# Minibinder mutations against antibiotic biosynthesis monooxygenase

The target is antibiotic biosynthesis monooxygenase from a Caldilineaceae bacterium.

Target sequence: MTHARFVYVHLQPDKIDNAIALFRHTILPATQEQTGFQGARLLVDRTSAQGVIVTLWESEAAMHATEASGYLGEQLAKLGELFSAPPTRAAYELAISV

Starting binder: HRRRLREEKRERMMREWRRFFRETFDDFEDYLEREIRREFKRGGPHGHLEKKEKLKEEEKEEFKENFERYEEIIERFLDLAA

Structure prediction before any mutation:
Amino acid sequence: MTHARFVYVHLQPDKIDNAIALFRHTILPATQEQTGFQGARLLVDRTSAQGVIVTLWESEAAMHATEASGYLGEQLAKLGELFSAPPTRAAYELAISV
Amino acid sequence: HRRRLREEKRERMMREWRRFFRETFDDFEDYLEREIRREFKRGGPHGHLEKKEKLKEEEKEEFKENFERYEEIIERFLDLAA
Repeated sequence: MTHARFVYVHLQPDKIDNAIALFRHTILPATQEQTGFQGARLLVDRTSAQGVIVTLWESEAAMHATEASGYLGEQLAKLGELFSAPPTRAAYELAISV
Repeated sequence: HRRRLREEKRERMMREWRRFFRETFDDFEDYLEREIRREFKRGGPHGHLEKKEKLKEEEKEEFKENFERYEEIIERFLDLAA
């Protein structure tokens, strides 16, 4: 069953576009090579400088493999200097998609 | 006292990063426990179950080592940025 990981990020206001560019040009290409990757979204609220990184995985096992291998931490370390505070996270089964 | 306030902010940031990694590890550990229980209900050979439990413990340790490494990298970055 497809699973989604939500990472709630807090960006420095003057770094929002830098974060989008880093996500588009560096993080997404690397993430697309991870086994079981099915898609991603980066959501931003420019007023609050809050964002949400959503990644979709073909299974719960595929999602957790990115955690166990150290891949998730590696990608978050690349974004770390753009954060105003550490992120929070949650994970869900994808019950309905259109 | 500017130094003290900066050190307090840095410590708070590191505490929150440790919380993020701890929560990630806890969810992973819960997943591994569910997988072990599922294989036990399938009635596999008891010797194989013990080996799988040992392999799961090795996966937990590798996970913790990977996250500790990234915690250290983030800590060093916060030190350089200050």

Every structure and binding outcome here comes from computation, not measurement.

## Arg12 to Phe, Glu16 to Gly

With phenylalanine in place of Arg12 and glycine in place of Glu16, predicted binding improves on the starting design. In the binder's first helix, Arg12 has no lasting contact, whereas Phe12 rests against the target's loop residue Pro86, which Gly16 now only grazes. Aromatic rings stack well on proline, a plausible source of the gain, though neither mutation is tried alone. Both carry forward.

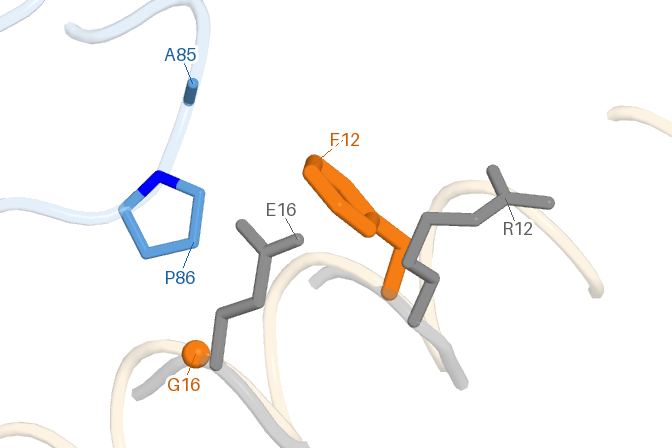
Phe12 and Gly16 beside target Ala85 and Pro86, with old side chains gray, new ones orange and target residues blue. These views use one predicted model apiece and draw its polar contacts as dashes; some don't hold up in repeat predictions, and the text doesn't count them.

## Phe20 to Gln, Tyr31 to Asn

Glutamine in place of Phe20 and asparagine in place of Tyr31 greatly weaken predicted binding. Phe20 lies against the target's Val7, Leu72, Leu76, Pro87, Thr88 and Arg89, and Tyr31 against its Glu60, Ala61 and His64. Small amides probably cover these patches poorly, but the variant has no reliable modelled placement.

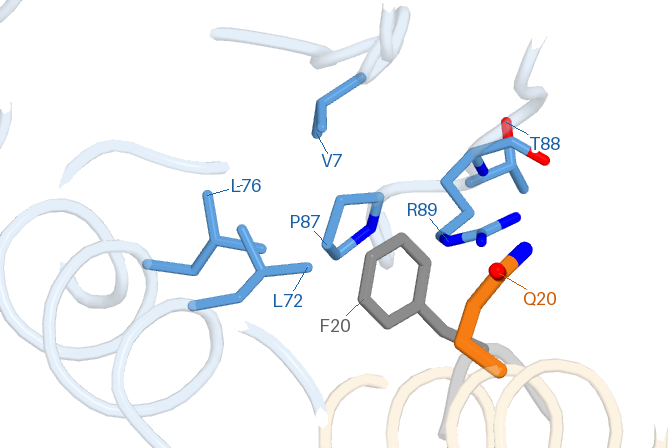
The Phe20-to-Gln mutation near target Val7, Leu72, Leu76 and Pro87.

## Glu62 to Gln, Tyr70 to Phe

The variant with glutamine in place of Glu62 and phenylalanine in place of Tyr70 shows about the same predicted binding as the best design so far. In the binder's second helix, residue 62 only brushes the target either way. Phe70 keeps tyrosine's contacts with target Gly70, Gly73 and Glu74 but loses its hydrogen bond to the Gly70 backbone, which therefore seems dispensable.

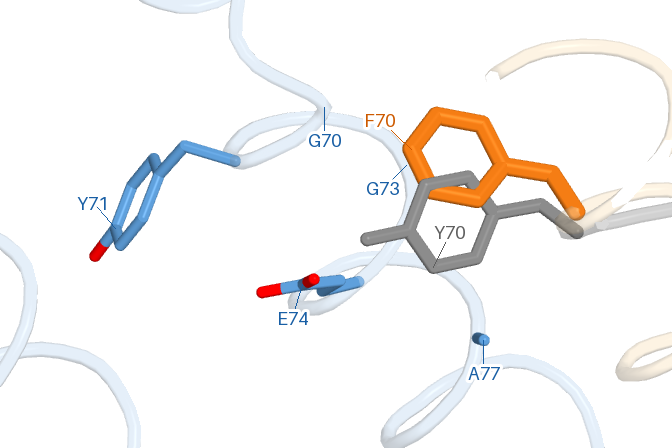
The Tyr70-to-Phe mutation near target Gly70, Gly73 and Glu74.

## Thr24 to Asp, Glu62 to Val

With aspartate in place of Thr24 and valine in place of Glu62, the binder is predicted to fall far below the best design so far. Thr24 touches target Glu67 and hydrogen-bonds to target Arg89. A negative charge near Glu67 may be unwelcome, but the variant's placement is uncertain and Val62 could contribute.

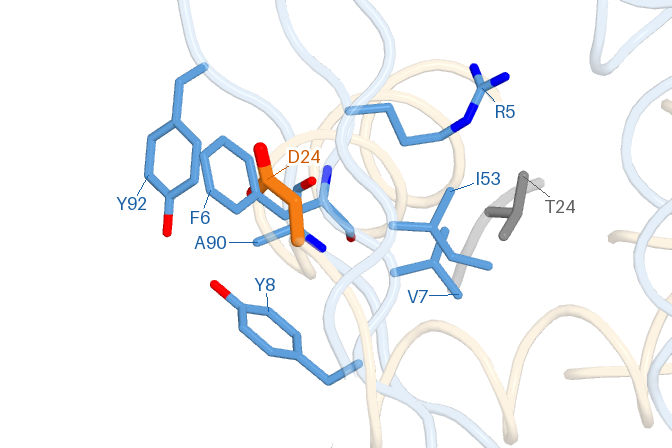
The Thr24-to-Asp variant laid onto the earlier design's pose, with target Arg5, Val7 and Tyr92.

## Tyr70 to Gln

If the binder takes on glutamine in place of Tyr70, its engagement with the target will likely be preserved. Gln70 still touches target Gly73 and Glu74, and its hydrogen bond shifts from the target's Gly70 backbone to that of Glu74. A ring appears unnecessary here.

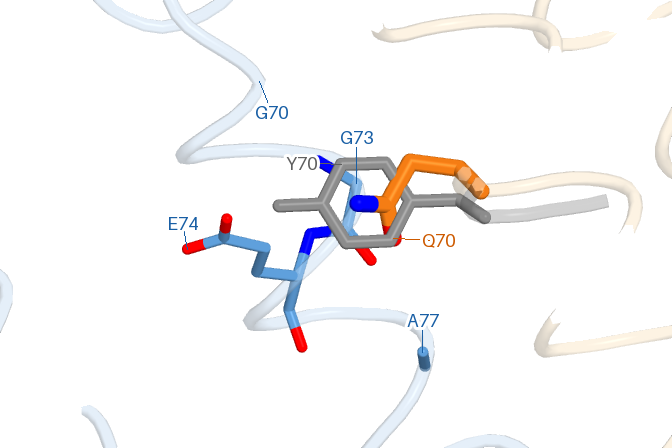
The Tyr70-to-Gln mutation near target Gly70, Gly73 and Glu74.

## Phe77 to Lys

If lysine goes in place of Phe77, binding is likely to be better. Both side chains lie against target Glu81, but lysine adds a hydrogen bond to the target's Ala77 backbone. Its positive charge probably also suits the acidic neighbor. Lys77 joins the best design so far.

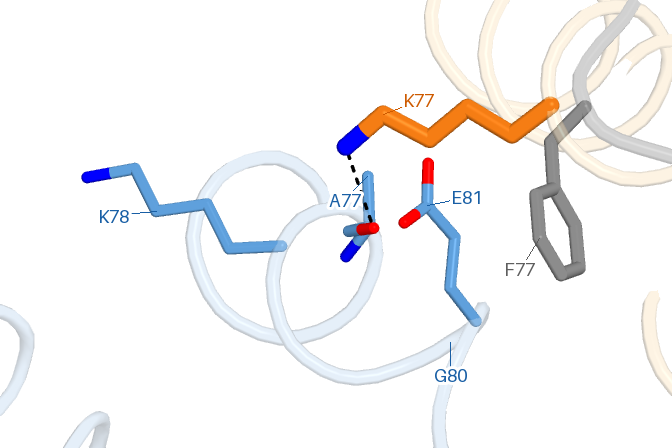
The Phe77-to-Lys mutation near target Ala77 and Glu81.

## Glu23 to Trp

Tryptophan in place of Glu23 sharply weakens predicted binding. Glu23 only skims target Arg89, and Trp23 only skims target Thr88. Elsewhere, the binder's Phe21 loses contact with target Gly73, and Lys77 loses its hydrogen bond. Added bulk or lost charge may matter, but the contacts hardly explain so large a drop.

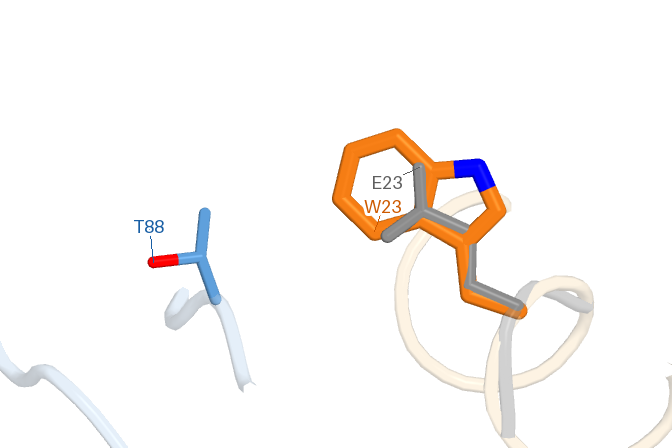
The Glu23-to-Trp mutation near target Thr88.

## Phe20 to Tyr, Arg34 to Lys

The variant with tyrosine in place of Phe20 and lysine in place of Arg34 shows reduced predicted binding. Lys34 retains the salt bridge to target Glu60, while Tyr20 loses touch with target Val7 and Leu72. A hydroxyl may fit poorly among these hydrophobic residues, although a cost from Lys34 cannot be excluded.

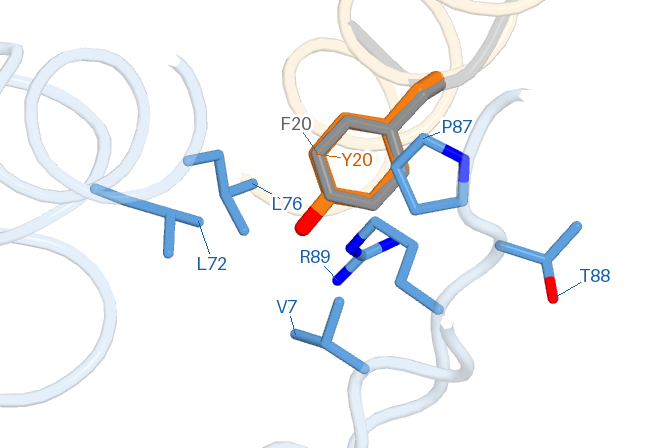
The Phe20-to-Tyr mutation near target Val7, Leu72 and Leu76.

## Tyr70 to Gln, Lys77 to Trp

With glutamine in place of Tyr70 and tryptophan in place of Lys77, the modelled binder underperforms the best design so far. Trp77 still touches target Glu81 but gives up the charge and the hydrogen bond to target Ala77. Gln70 again bonds to the target's Glu74 backbone and is neutral alone in the earlier design, so Trp77 is the likelier cause.

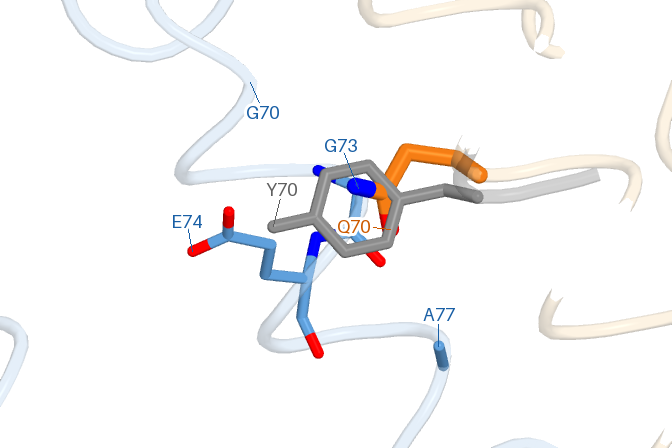
The Tyr70-to-Gln mutation beside target Gly73 and Glu74.

## Trp17 to Met, Tyr70 to Ala

If the binder takes on methionine in place of Trp17 and alanine in place of Tyr70, its engagement will likely hold steady. Met17 keeps target Pro87 but loses Leu76 and Phe83, and Ala70 reaches only target Gly73. The binder's Phe21 and Met13 pick up Leu76 and Phe83 respectively, which may compensate.

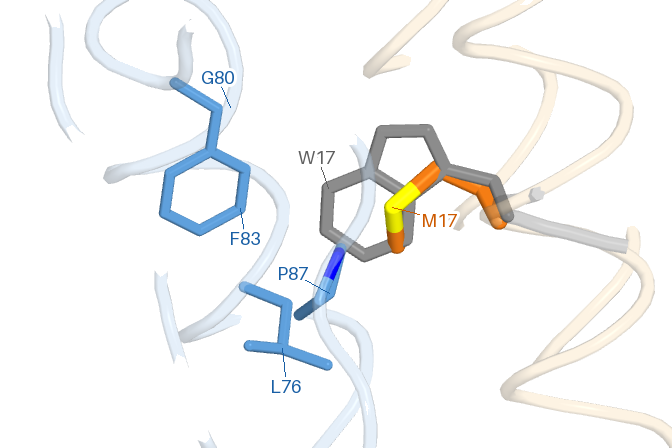
The Trp17-to-Met mutation near target Leu76, Phe83 and Pro87.

## Phe20 to Gln, Tyr70 to Trp

If glutamine goes in place of Phe20 and tryptophan in place of Tyr70, binding is likely to be much poorer. Gln20 scarcely reaches target Leu76, Pro87 and Arg89, and the binder's Thr24 loses its hydrogen bond to Arg89. Trp70 touches only target Gly73, bonding to its backbone. Since position 70 tolerates several other residues, the lost Phe20 ring is the stronger suspect.

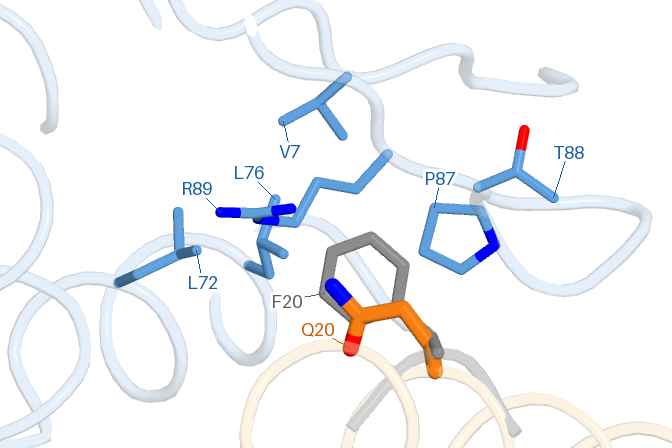
The Phe20-to-Gln mutation beside target Leu76, Pro87 and Arg89.

## Lys77 to Trp

Tryptophan in place of Lys77, on its own, weakens predicted binding. Trp77 hydrogen-bonds to target Glu81 but loses the bond to the target's Ala77 backbone. Both phenylalanine and tryptophan trail lysine here, suggesting that this site prefers a flexible, positive side chain to a ring.

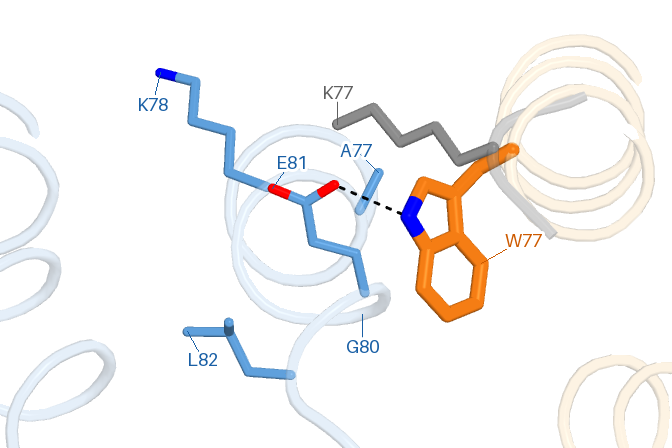
The Lys77-to-Trp mutation near target Ala77 and Glu81.

## Glu62 to Ala, Asn66 to Ile

The variant with alanine in place of Glu62 and isoleucine in place of Asn66 shows essentially unchanged predicted binding. Ala62 drops a marginal contact. Ile66 exchanges hydrogen bonds to the target's Ala68 and Ser69 backbone for simple contact with Ser69, while the binder's Tyr70 regains its bond to target Gly70. The asparagine's bonds seem replaceable.

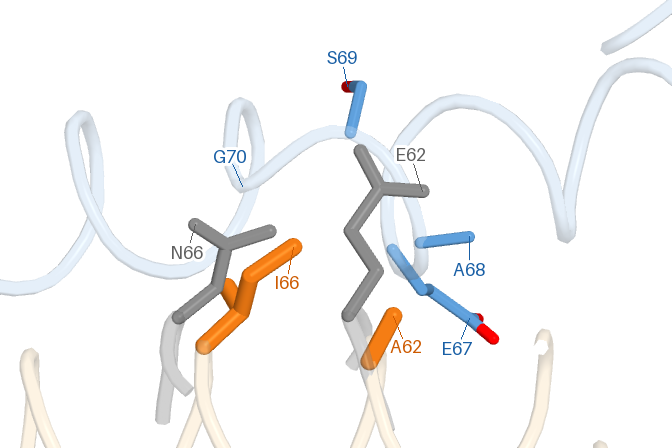
The Glu62-to-Ala and Asn66-to-Ile mutations near target Ala68, Ser69 and Gly70.

## Tyr31 to Leu, Arg34 to Thr

With leucine in place of Tyr31 and threonine in place of Arg34, the binder is predicted to trail the best design so far by a wide margin. Leu31 keeps target Glu60 and His64 but loses Ala61. Short, uncharged Thr34 cannot make the salt bridge to Glu60. Either loss could be responsible.

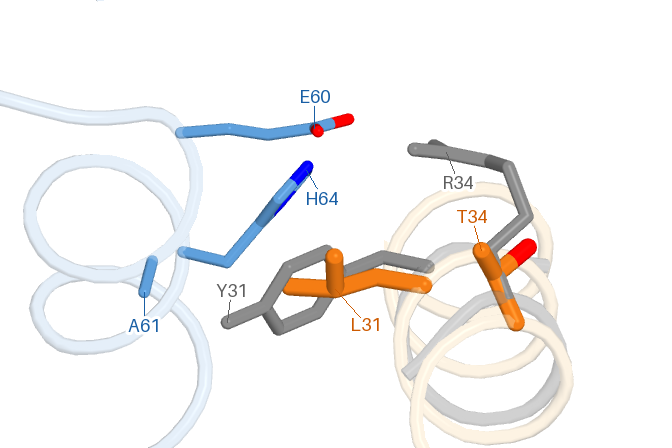
The Tyr31-to-Leu and Arg34-to-Thr mutations near target Glu60, Ala61 and His64.

## Phe20 to Arg, Phe21 to Ile

If the binder takes on arginine in place of Phe20 and isoleucine in place of Phe21, its engagement will likely be severely impaired. The mutations remove the rings covering the target's hydrophobic patch and its Gly73. A positive charge would plausibly suit neither that patch nor target Arg89, but no dependable placement emerges to confirm this.

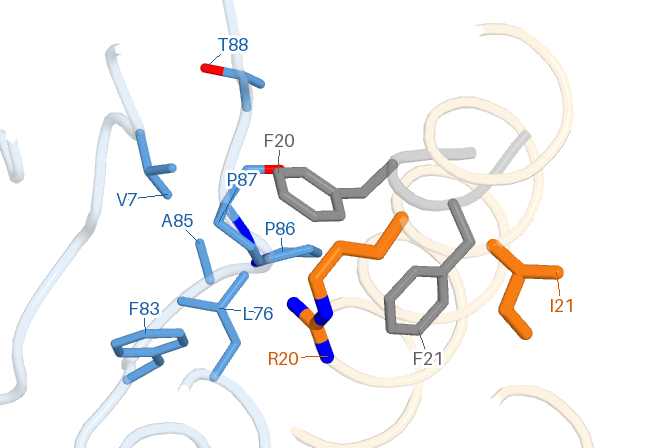
The variant with Arg20 and Ile21 laid onto the earlier design's pose, with target Val7, Leu76 and Pro87.

## Lys56 to Phe, Phe63 to Met

If phenylalanine goes in place of Lys56 and methionine in place of Phe63, binding is likely to be better. Neither residue at position 56 makes lasting contact with the target, and Met63 touches target Glu67 and Ala68 just as Phe63 does. The contacts leave the gain unexplained. Both mutations are kept.

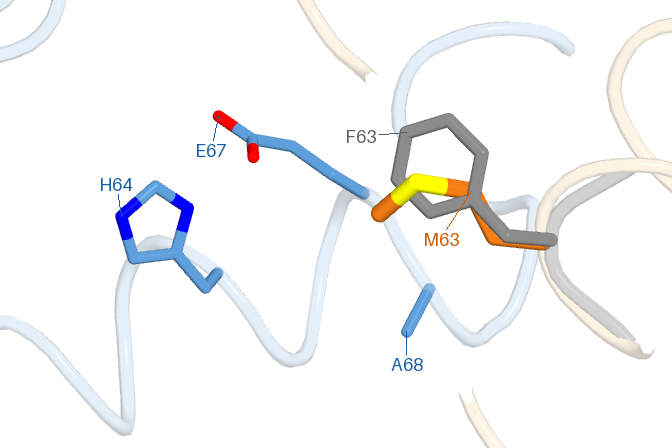
The Phe63-to-Met mutation near target His64, Glu67 and Ala68.

## What the target wants from a binder

The best design overall carries Phe12, Gly16, Phe56, Met63 and Lys77. It is predicted to bind far better than the starting design, with a confidently modelled interface.

Final binder: HRRRLREEKREFMMRGWRRFFRETFDDFEDYLEREIRREFKRGGPHGHLEKKEKLFEEEKEEMKENFERYEEIIERKLDLAA

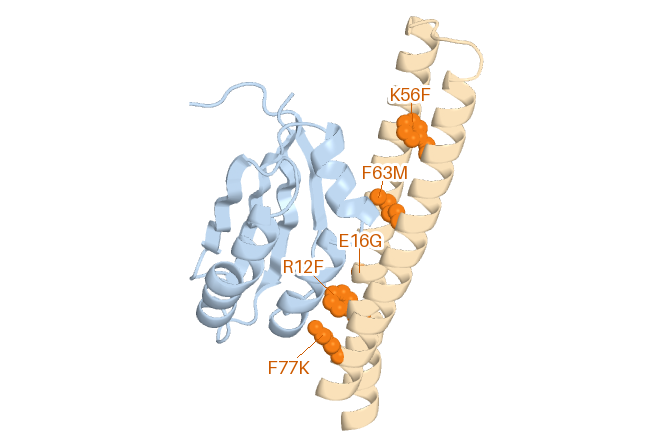
The final complex, with the target pale blue, the binder pale orange and side chains that differ from the start as orange spheres.

The predictions favor phenylalanine at binder position 20, against the target's Val7, Leu72, Leu76 and Pro87. Every variant that puts a more polar residue there does worse, though each includes a second mutation. They also favor Phe12 on target Pro86, paired with Gly16, and Met63 on target Glu67 and Ala68, paired with Phe56.

Around these hydrophobic contacts, the final model matches charges: binder Asp27 with target Arg89, binder Arg34 with target Glu60, and binder Lys77 with target Glu81. The predictions support keeping Thr24 and the Tyr31–Arg34 pair, and avoiding tryptophan at 23 and aromatic rings at 77. Binder positions 17, 62, 66 and 70 appear more forgiving in the combinations tried.